Researcher: The target is a GATA-type domain-containing protein from Streptomyces: MADDPAAPDARPVQIPARIHAVGPGWRGLLERLHEQIRAAFRGYRLLDLKEKLSGLRVYVEGPPGSGDRLRSLIAPAEEEAERTCEFCGAPGRIRTRDNWPGGWRKTVCDTCHSNWSTRRIMIVCGVVRGRG

The starting antibody Fv, numbered sequentially along each chain, is: VH: QVQLQQSGPRLVRPSQTLSLTCAISGDSVTNSDYDWSWIRQSPSRGLEWLGRTDYYLQVYNDYAVSVKSRITVNPDTSRNQFTLQLNSVTPEDTALYYCARFDEARYAFDIWGQGTLVTVSS VL: QSALTQPASVSGSPGQSITISCTGTSSDIGGFDLVSWYQQHPDKAPKVLLYEVSKRPSGVSSRFSGSKSGNTASLTISGLQAEDQADYHCSSRGRGRKIVFGGGTKLTVL

This is the structural model for those sequences.
């Protein structure tokens, strides 16, 4: 039982386990955030990690009383994501997909904005995929 | 039709806590398409965003730096409302207080409450 | 201080066009295309006129238009009418999904 490789680890889910929920351009800032949170609260638990309306959203839980410290670590990473292309990690800004009714928004650099607007690239399970 | 109805006292003494309530009809405080905010207005500072509550898996709140140490915004899902608590008020907190719905897709306040003039005075 | 800068007042005559400026920084107006404008008549709550710099909600007159260049957004009201006399507020996304407002502009229709 203790040696069964299929037995689940009782440790909480953390950012590295879900880093593929967003584009690879945000991997670096998320890896840094993970190390910062782990240094403060080694056993923290990731509740959710996603992109919503071009913004990075990180939801975590730590021990009682940790909320203020956790927010102080997470907010700068979410701010960095606002300036970091989700596809490639180059400097970017929040932009609308050109030529698409309804106005989808994503944080993108100029090159990725062009490719994304023409549907040449997308993010699938944390990986940039082409369509052609 | 979505409406926001405010309630709460109009006079608060210095050092006390200002408490206001915003009741929501025609929408839900848990609707993930929207954030629910408090904004105040004074002649000297104009409109000032104070903070928001965003409900997803847990309550996620965000506050303006100027009031962060004194403010709490709480949703109340059972009554479909959200509240403002501002601690340790001074006469500088005298203002017209609004609750407002924030449309995240458009990044704008599309529905506003009627406003509550709160005077902080002894 | 960290608020967006608007002129305190502007005026115009019926039929004219006027423009209200809203100047911020690279951390708000310059960093995002997420500027909104609000009209506020005396003793009324603000009402959204524009969002995303230049888009109009349903029911808002095409006389209201918006633009942005660098760190400055502009609201233009063409064909000025008496009912346009009101306060006008700009707002922008700030860093960390914060929201910042301008100081407001009182428009007088002469």
């Amino acid at each position: 039982m203790a040696d069964d490789p299929a037995a689940p680890d009782a440790r909480p889910v953390q950012i590295p386990a879900r880093i593929h929920a967003v584009g690879p351009g945000w991997r670096g800032l998320l890896e840094r955030l993970h190390e910062q949170i782990r240094a403060a609260f080694r056993g923290y638990r990731l509740l959710d990690l996603k992109e919503k309306l071009s913004g990075l959203r990180v939801y975590v839980e730590g021990p009682p009383g940790s909320g203020d410290r956790l927010r102080s670590l997470i907010a700068p990473a979410e701010e960095e994501a606002e300036r970091t292309c989700e596809f490639c990690g180059a400097p970017g800004r929040i932009r609308t997909r050109d030529n698409w009714p309804g106005g989808w928004r994503k944080t993108v650099c100029d090159t990725c904005h062009s490719n994304w607007s023409t549907r040449r690239i997308m993010i699938v399970c944390g990986v940039v995929r082409g369509r052609g | 039709q979505v409406q926001l109805q405010q309630s709460g006292p109009r006079l608060v003494r210095p050092s006390q806590t200002l408490s206001l309530t915003c009741a929501i009809s025609g929408d839900s405080v848990t609707n993930s398409d929207y954030d629910w905010s408090w904004i105040r207005q004074s002649p000297s500072r104009g409109l000032e965003w104070l903070g928001r509550t965003d409900y997803y898996l847990q309550v996620y709140n965000d506050y303006a730096v100027s009031v962060k140490s004194r403010i709490t915004v709480n949703p109340d899902t059972s009554r479909n409302q959200f509240t403002l608590q501002l601690n340790s008020v001074t006469p500088e907190d005298t203002a017209l207080y609004y609750c407002a719905r924030f449309d995240e897709a458009r990044y704008a306040f599309d529905i506003w409450g009627q406003g509550t003039l709160v005077t902080v005075s002894s | 201080q960290s608020a967006l800068t608007q002129p305190a007042s502007v005026s115009g005559s019926p039929g004219q066009s006027i423009t209200i400026s809203c100047t911020g920084t690279s951390s708000d107006i310059g960093g995002f295309d997420l500027v909104s404008w609000y009209q506020q008549h005396p003793d009324k709550a603000p009402k959204v006129l524009l969002y995303e710099v230049s888009k109009r909600p349903s029911g808002v007159s095409s006389r209201f238009s918006g633009s942005k260049s660098g760190n400055t957004a502009s609201l233009t009201i063409s064909g000025l009418q008496a009912e346009d006399q009101a306060d006008y507020h700009c707002s922008s996304r700030g860093r960390g999904r914060k929201i910042v407002f301008g100081g407001g502009t009182k428009l007088t229709v002469l």

Modeller: All the structures and binding effects here are predicted by computation, and none is measured.

Researcher: What does heavy E104I with light G96Y do to affinity?

Modeller: It sharply reduces predicted affinity. In the parent, heavy Glu104 forms a salt bridge with target Arg57 and a backbone hydrogen bond with target Arg105, while light Gly96 bonds through its backbone to target Glu82. The mutant has no reliable pose, so the lost charge, the added bulk or both could be responsible.

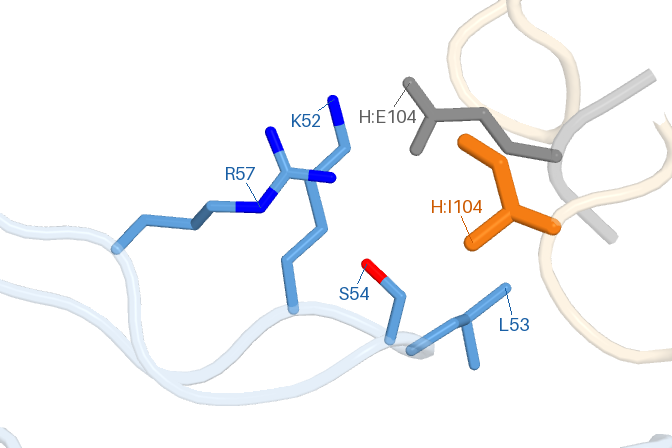
Heavy E104I near target Lys52 and Arg57, with the old side chain gray, the new one orange and target residues blue. Here and below, any dashes link polar atoms that lie close in one sampled model; the description keeps to bonds found in a majority of the models.

Researcher: True or false: heavy D54T with light D28N strengthens binding.

Modeller: False; predicted binding is essentially unchanged, so the parent stays. Heavy Thr54 gives up the aspartate's salt bridge to target Arg57, and light position 28 makes no steady contact either way. Light Asp33 also loses its bridge to target Arg93, suggesting neither pair is essential.

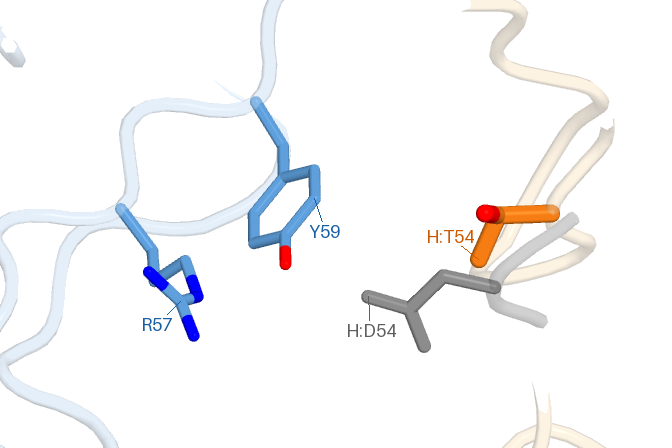
Heavy D54T beside target Arg57 and Tyr59.

Researcher: I need a binder at least as good as the parent. Does heavy N61D with light G96D clear that bar?

Modeller: No, it is predicted to fall far short. Heavy Asn61 only grazes target Arg71, whereas the light Gly96 backbone holds target Glu82. An aspartate there might repel that glutamate, but the mutant yields no dependable structure to confirm this.

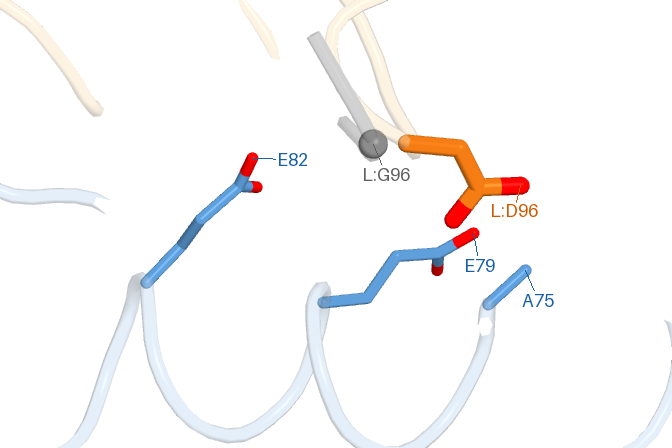
Light G96D, laid onto the parent's pose, near target Glu79 and Glu82.

Researcher: Is heavy D54L with light R93L an improvement or a regression?

Modeller: A large predicted regression, with no trustworthy pose. Leucines cannot keep the salt bridges from heavy Asp54 to target Arg57 and from light Arg93 to target Glu82. Since heavy position 54 tolerates threonine, I suspect the light edit, though it is not isolated.

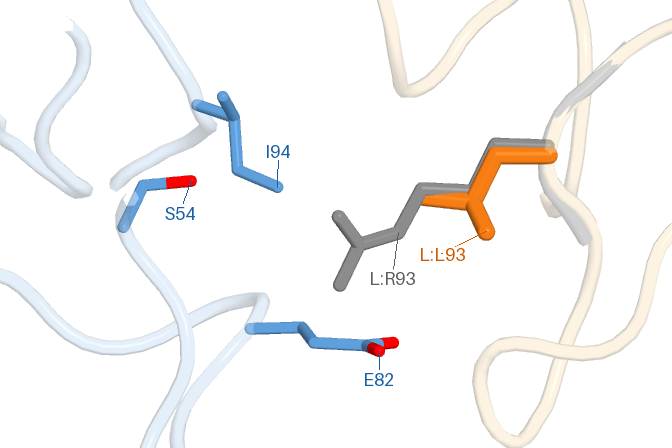
Light R93L, overlaid on the parent's pose, near target Glu82 and Ile94.

Researcher: How does heavy Y56D with light R95F affect affinity?

Modeller: It raises predicted affinity, and this mutant becomes the parent. Heavy Tyr56 hydrogen-bonds to target Asp48 and Lys50; the aspartate instead forms salt bridges with target Lys50 and Lys52 and hydrogen-bonds to target Tyr59. Light Arg95 sits near the like charge of target Arg83, whereas phenylalanine lies against target Glu79, Glu82 and Arg83. Long charged side chains offer carbon stems for a ring to rest on, so both edits plausibly help.

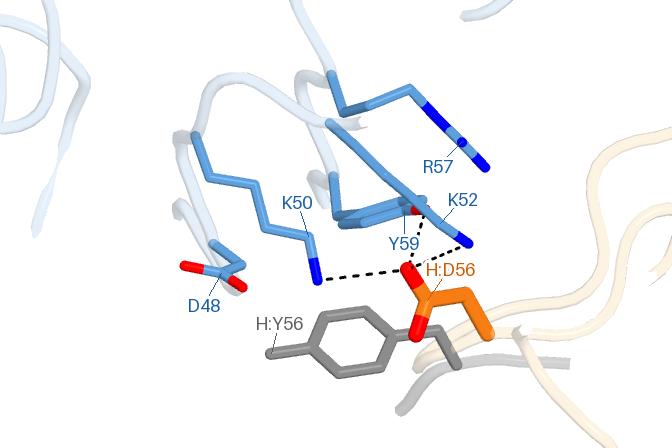
Heavy Y56D among target Asp48, Lys50, Lys52 and Tyr59.

Researcher: True or false: heavy Q58L with light R97L tightens binding.

Modeller: False; modelled binding gets far weaker. In the parent, heavy Gln58 rests on target Tyr59, and light Arg97 makes a backbone hydrogen bond to target Glu82. Removing a positive charge near target Arg57 looks attractive, yet the mutant has no convincing pose, and the contacts do not explain why.

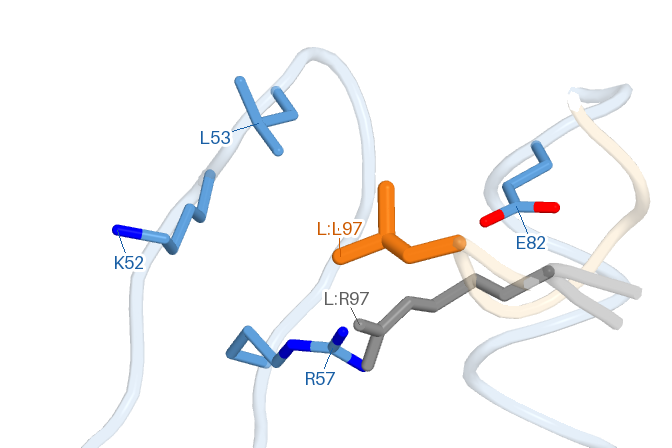
Light R97L near target Arg57 and Glu82.

Researcher: Does the mutant with heavy L57V and Y60N at least match the parent?

Modeller: Yes, it surpasses it in predicted binding, and both edits carry forward. Heavy Val57 keeps the leucine's contacts with target Asp48 and Tyr59 and adds target Leu47, perhaps fitting that strand more snugly. However, heavy Asn60 only brushes target Tyr59, where the tyrosine packs, and heavy Asp54 loses its bridge to target Arg57, so the contacts explain the gain only partly.

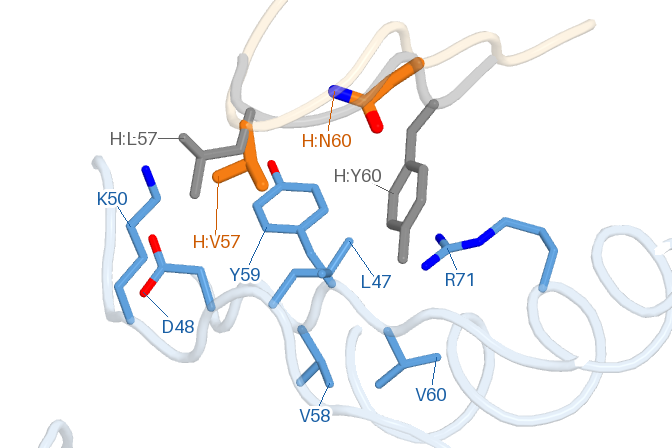
Heavy L57V and Y60N with target Leu47, Asp48, Tyr59 and Arg71.

Researcher: Is heavy N60I with light L34Y a step forward or back?

Modeller: A predicted step forward, giving a new parent. Heavy Ile60 turns a glancing contact into packing against target Tyr59 and Arg71. Light Tyr34 keeps the leucine's contact with target Arg105 and also reaches target Ile94. Either may fill space better. Elsewhere, heavy Gln58 bonds to the target Val60 backbone, and heavy Asp62 and Glu104 gain bridges to target Arg71 and Lys52, respectively, although other contacts lapse, including heavy Ala105's backbone bond to target Arg105.

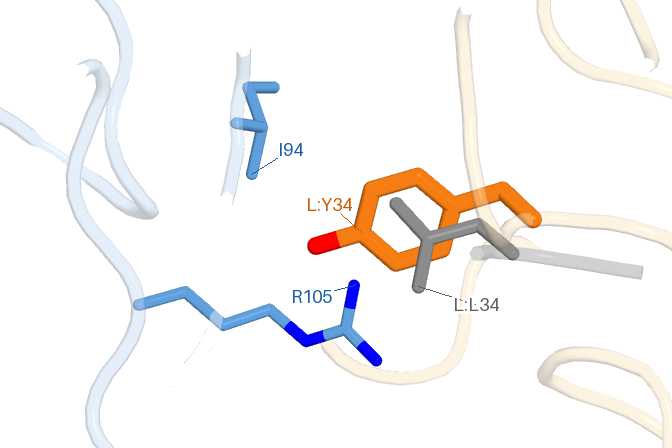
Light L34Y beside target Ile94 and Arg105.

Researcher: What happens to affinity with heavy A105P and light R97K?

Modeller: Computed affinity stays about level, and the parent is kept. Heavy Pro105 leans on target Leu53, which alanine hardly reaches, and light Lys97 preserves the positive charge and the backbone bond to target Glu82. The two newly gained salt bridges disappear, possibly offsetting the extra packing.

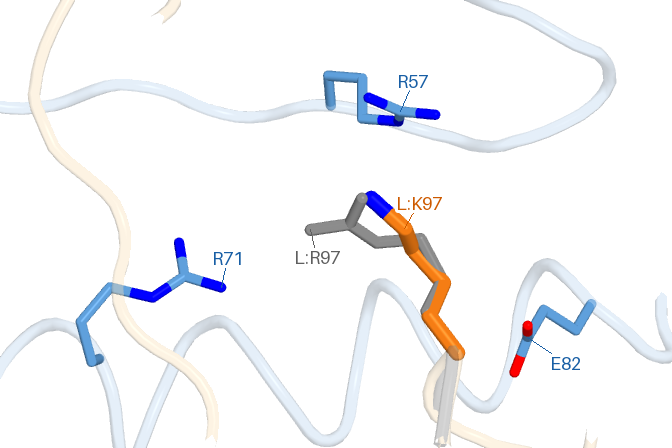
Light R97K with target Arg57, Arg71 and Glu82.

Researcher: True or false: light G31F with light F95R improves binding.

Modeller: False; binding is predicted to weaken. Light Gly31 skims target Arg93, and its replacement settles against target Arg83. Light Arg95 gains a bridge to target Glu79, but surrenders the ring's broad packing and returns a positive charge beside target Arg83, which may be the greater cost.

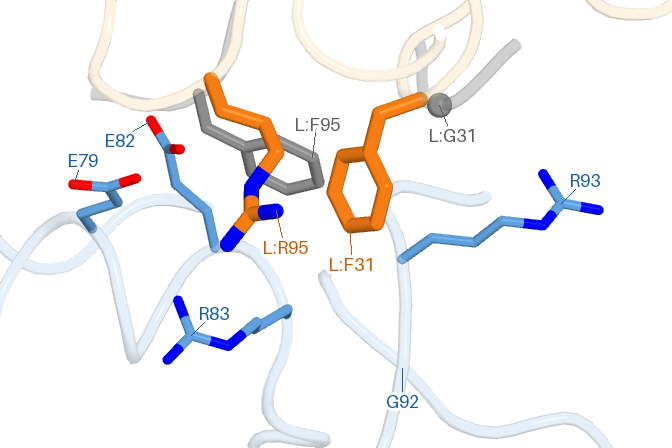
Light F95R and G31F near target Glu79, Glu82, Arg83 and Arg93.

Researcher: Is heavy A105R with light R93K at least as good as the parent?

Modeller: Yes, it is predicted to match it, without replacing it. The new heavy arginine adds packing against target Leu53 and a backbone bond to target Arg105, for no evident gain. Light Lys93 keeps the bridge to target Glu82, suggesting either positive side chain serves.

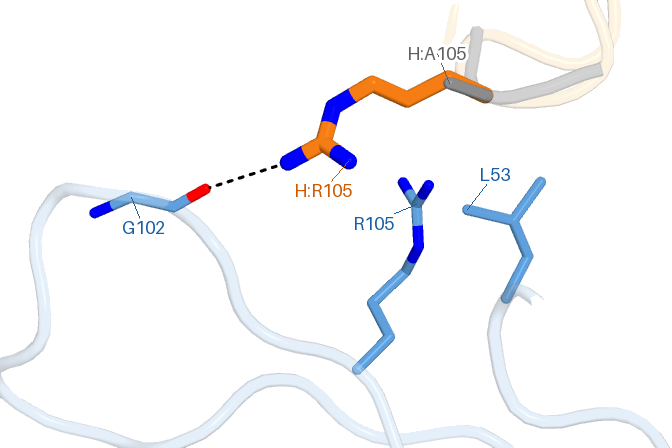
Heavy A105R beside target Leu53 and Arg105.

Researcher: Does heavy I60D with light F95K count as an improvement or a regression?

Modeller: A severe regression in modelled binding. Heavy Asp60 trades the isoleucine's packing for a bridge to target Arg71, and heavy Gln58 loses its bond to target Val60. Light Lys95 scarcely meets target Glu79, leaving the phenylalanine's patch uncovered. Charge seems a poor substitute for packing at one or both sites.

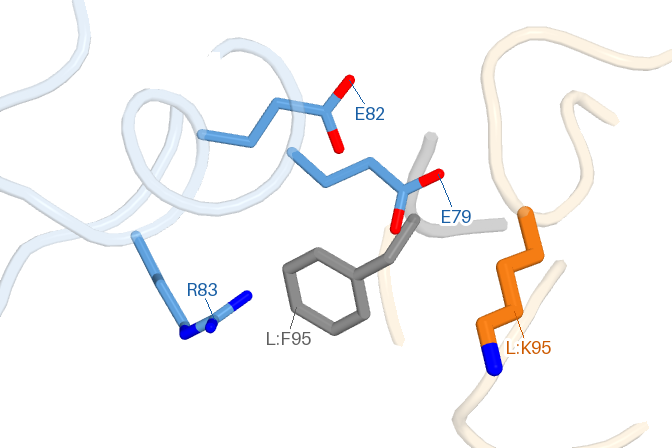
Light F95K facing target Glu79, Glu82 and Arg83.

Researcher: What do heavy D54T and A105K do to affinity?

Modeller: They leave predicted affinity about where it is, so the parent stands. Heavy Asp54 bridges to target Arg57 in this parent, and threonine again drops that link, while heavy Lys105 adds contact with target Leu53. Both effects may be small, or they may cancel.

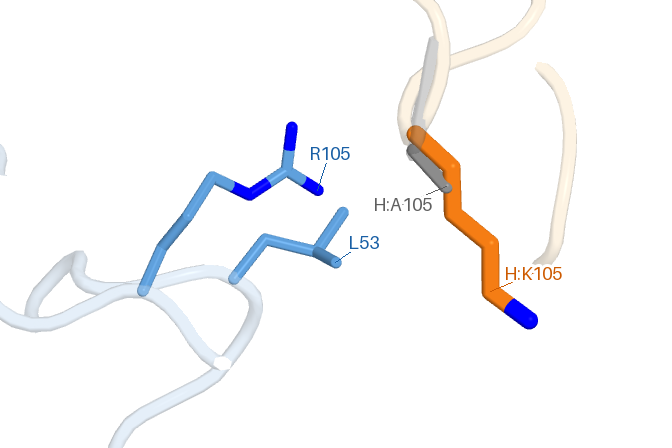
Heavy A105K near target Leu53 and Arg105.

Researcher: True or false: heavy S32G with light R97G strengthens binding.

Modeller: False; predicted binding is far weaker, with no reliable pose. In the parent, heavy Ser32 and light Arg97 make backbone bonds to target Lys52 and Glu82, respectively, and the arginine also lies along target Arg57. Glycines remove that side-chain packing and may loosen both loops.

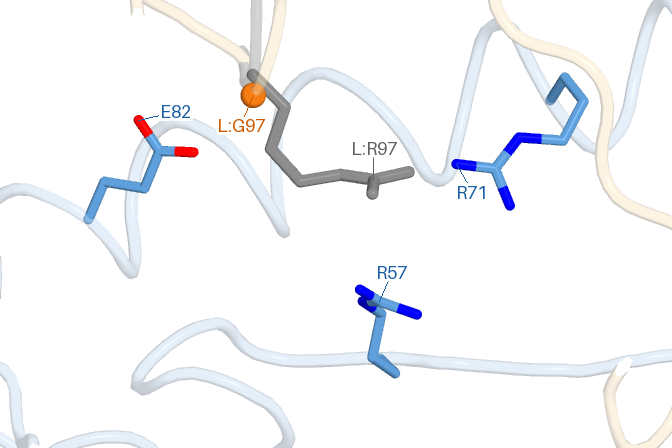
Light R97G near target Arg57, Arg71 and Glu82.

Researcher: Does heavy S32E with light R93K meet the parent's standard?

Modeller: Yes, it is computed to be on par, and the parent remains. Heavy Glu32 keeps the serine's backbone bond to target Lys52, which needs no particular side chain, and light Lys93 again pairs with target Glu82.

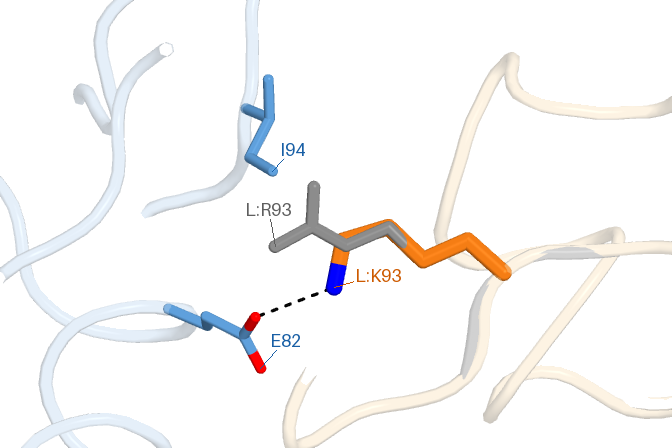
Light R93K beside target Glu82 and Ile94.

Researcher: Which design is best overall?

Modeller: The one carrying heavy Y56D, L57V and Y60I with light L34Y and R95F, which is predicted to bind far better than the start: VH: QVQLQQSGPRLVRPSQTLSLTCAISGDSVTNSDYDWSWIRQSPSRGLEWLGRTDYDVQVINDYAVSVKSRITVNPDTSRNQFTLQLNSVTPEDTALYYCARFDEARYAFDIWGQGTLVTVSS VL: QSALTQPASVSGSPGQSITISCTGTSSDIGGFDYVSWYQQHPDKAPKVLLYEVSKRPSGVSSRFSGSKSGNTASLTISGLQAEDQADYHCSSRGFGRKIVFGGGTKLTVL

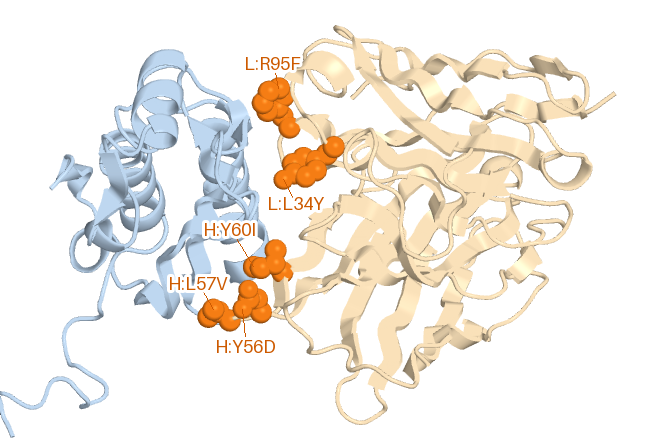
The whole final complex, with the target pale blue, the binder pale orange and side chains that differ from the start as orange spheres.

Researcher: What does this target want from a binder?

Modeller: The edits come in pairs, so individual preferences are inferences. Along the target's strands, the predictions favor an acid at heavy 56 for target Lys50 and Lys52, and branched hydrophobic residues at heavy 57 and 60 around target Tyr59. They also favor keeping heavy Gln58 and Glu104, and placing tyrosine at light 34 against target Ile94 and Arg105.

At the helix bearing target Glu82, they favor a positive charge at light 93, an aromatic ring at light 95, glycine at light 96, and arginine or lysine at light 97. Heavy 105 accepts varied side chains, and the heavy Asp54 salt bridge appears dispensable.

The predictions argue against charged residues at heavy 60 or light 95, bulk or acid at light 96, and leucine at light 93. They also disfavor leucine or glycine at light 97, even though its arginine sits near like charges on the target.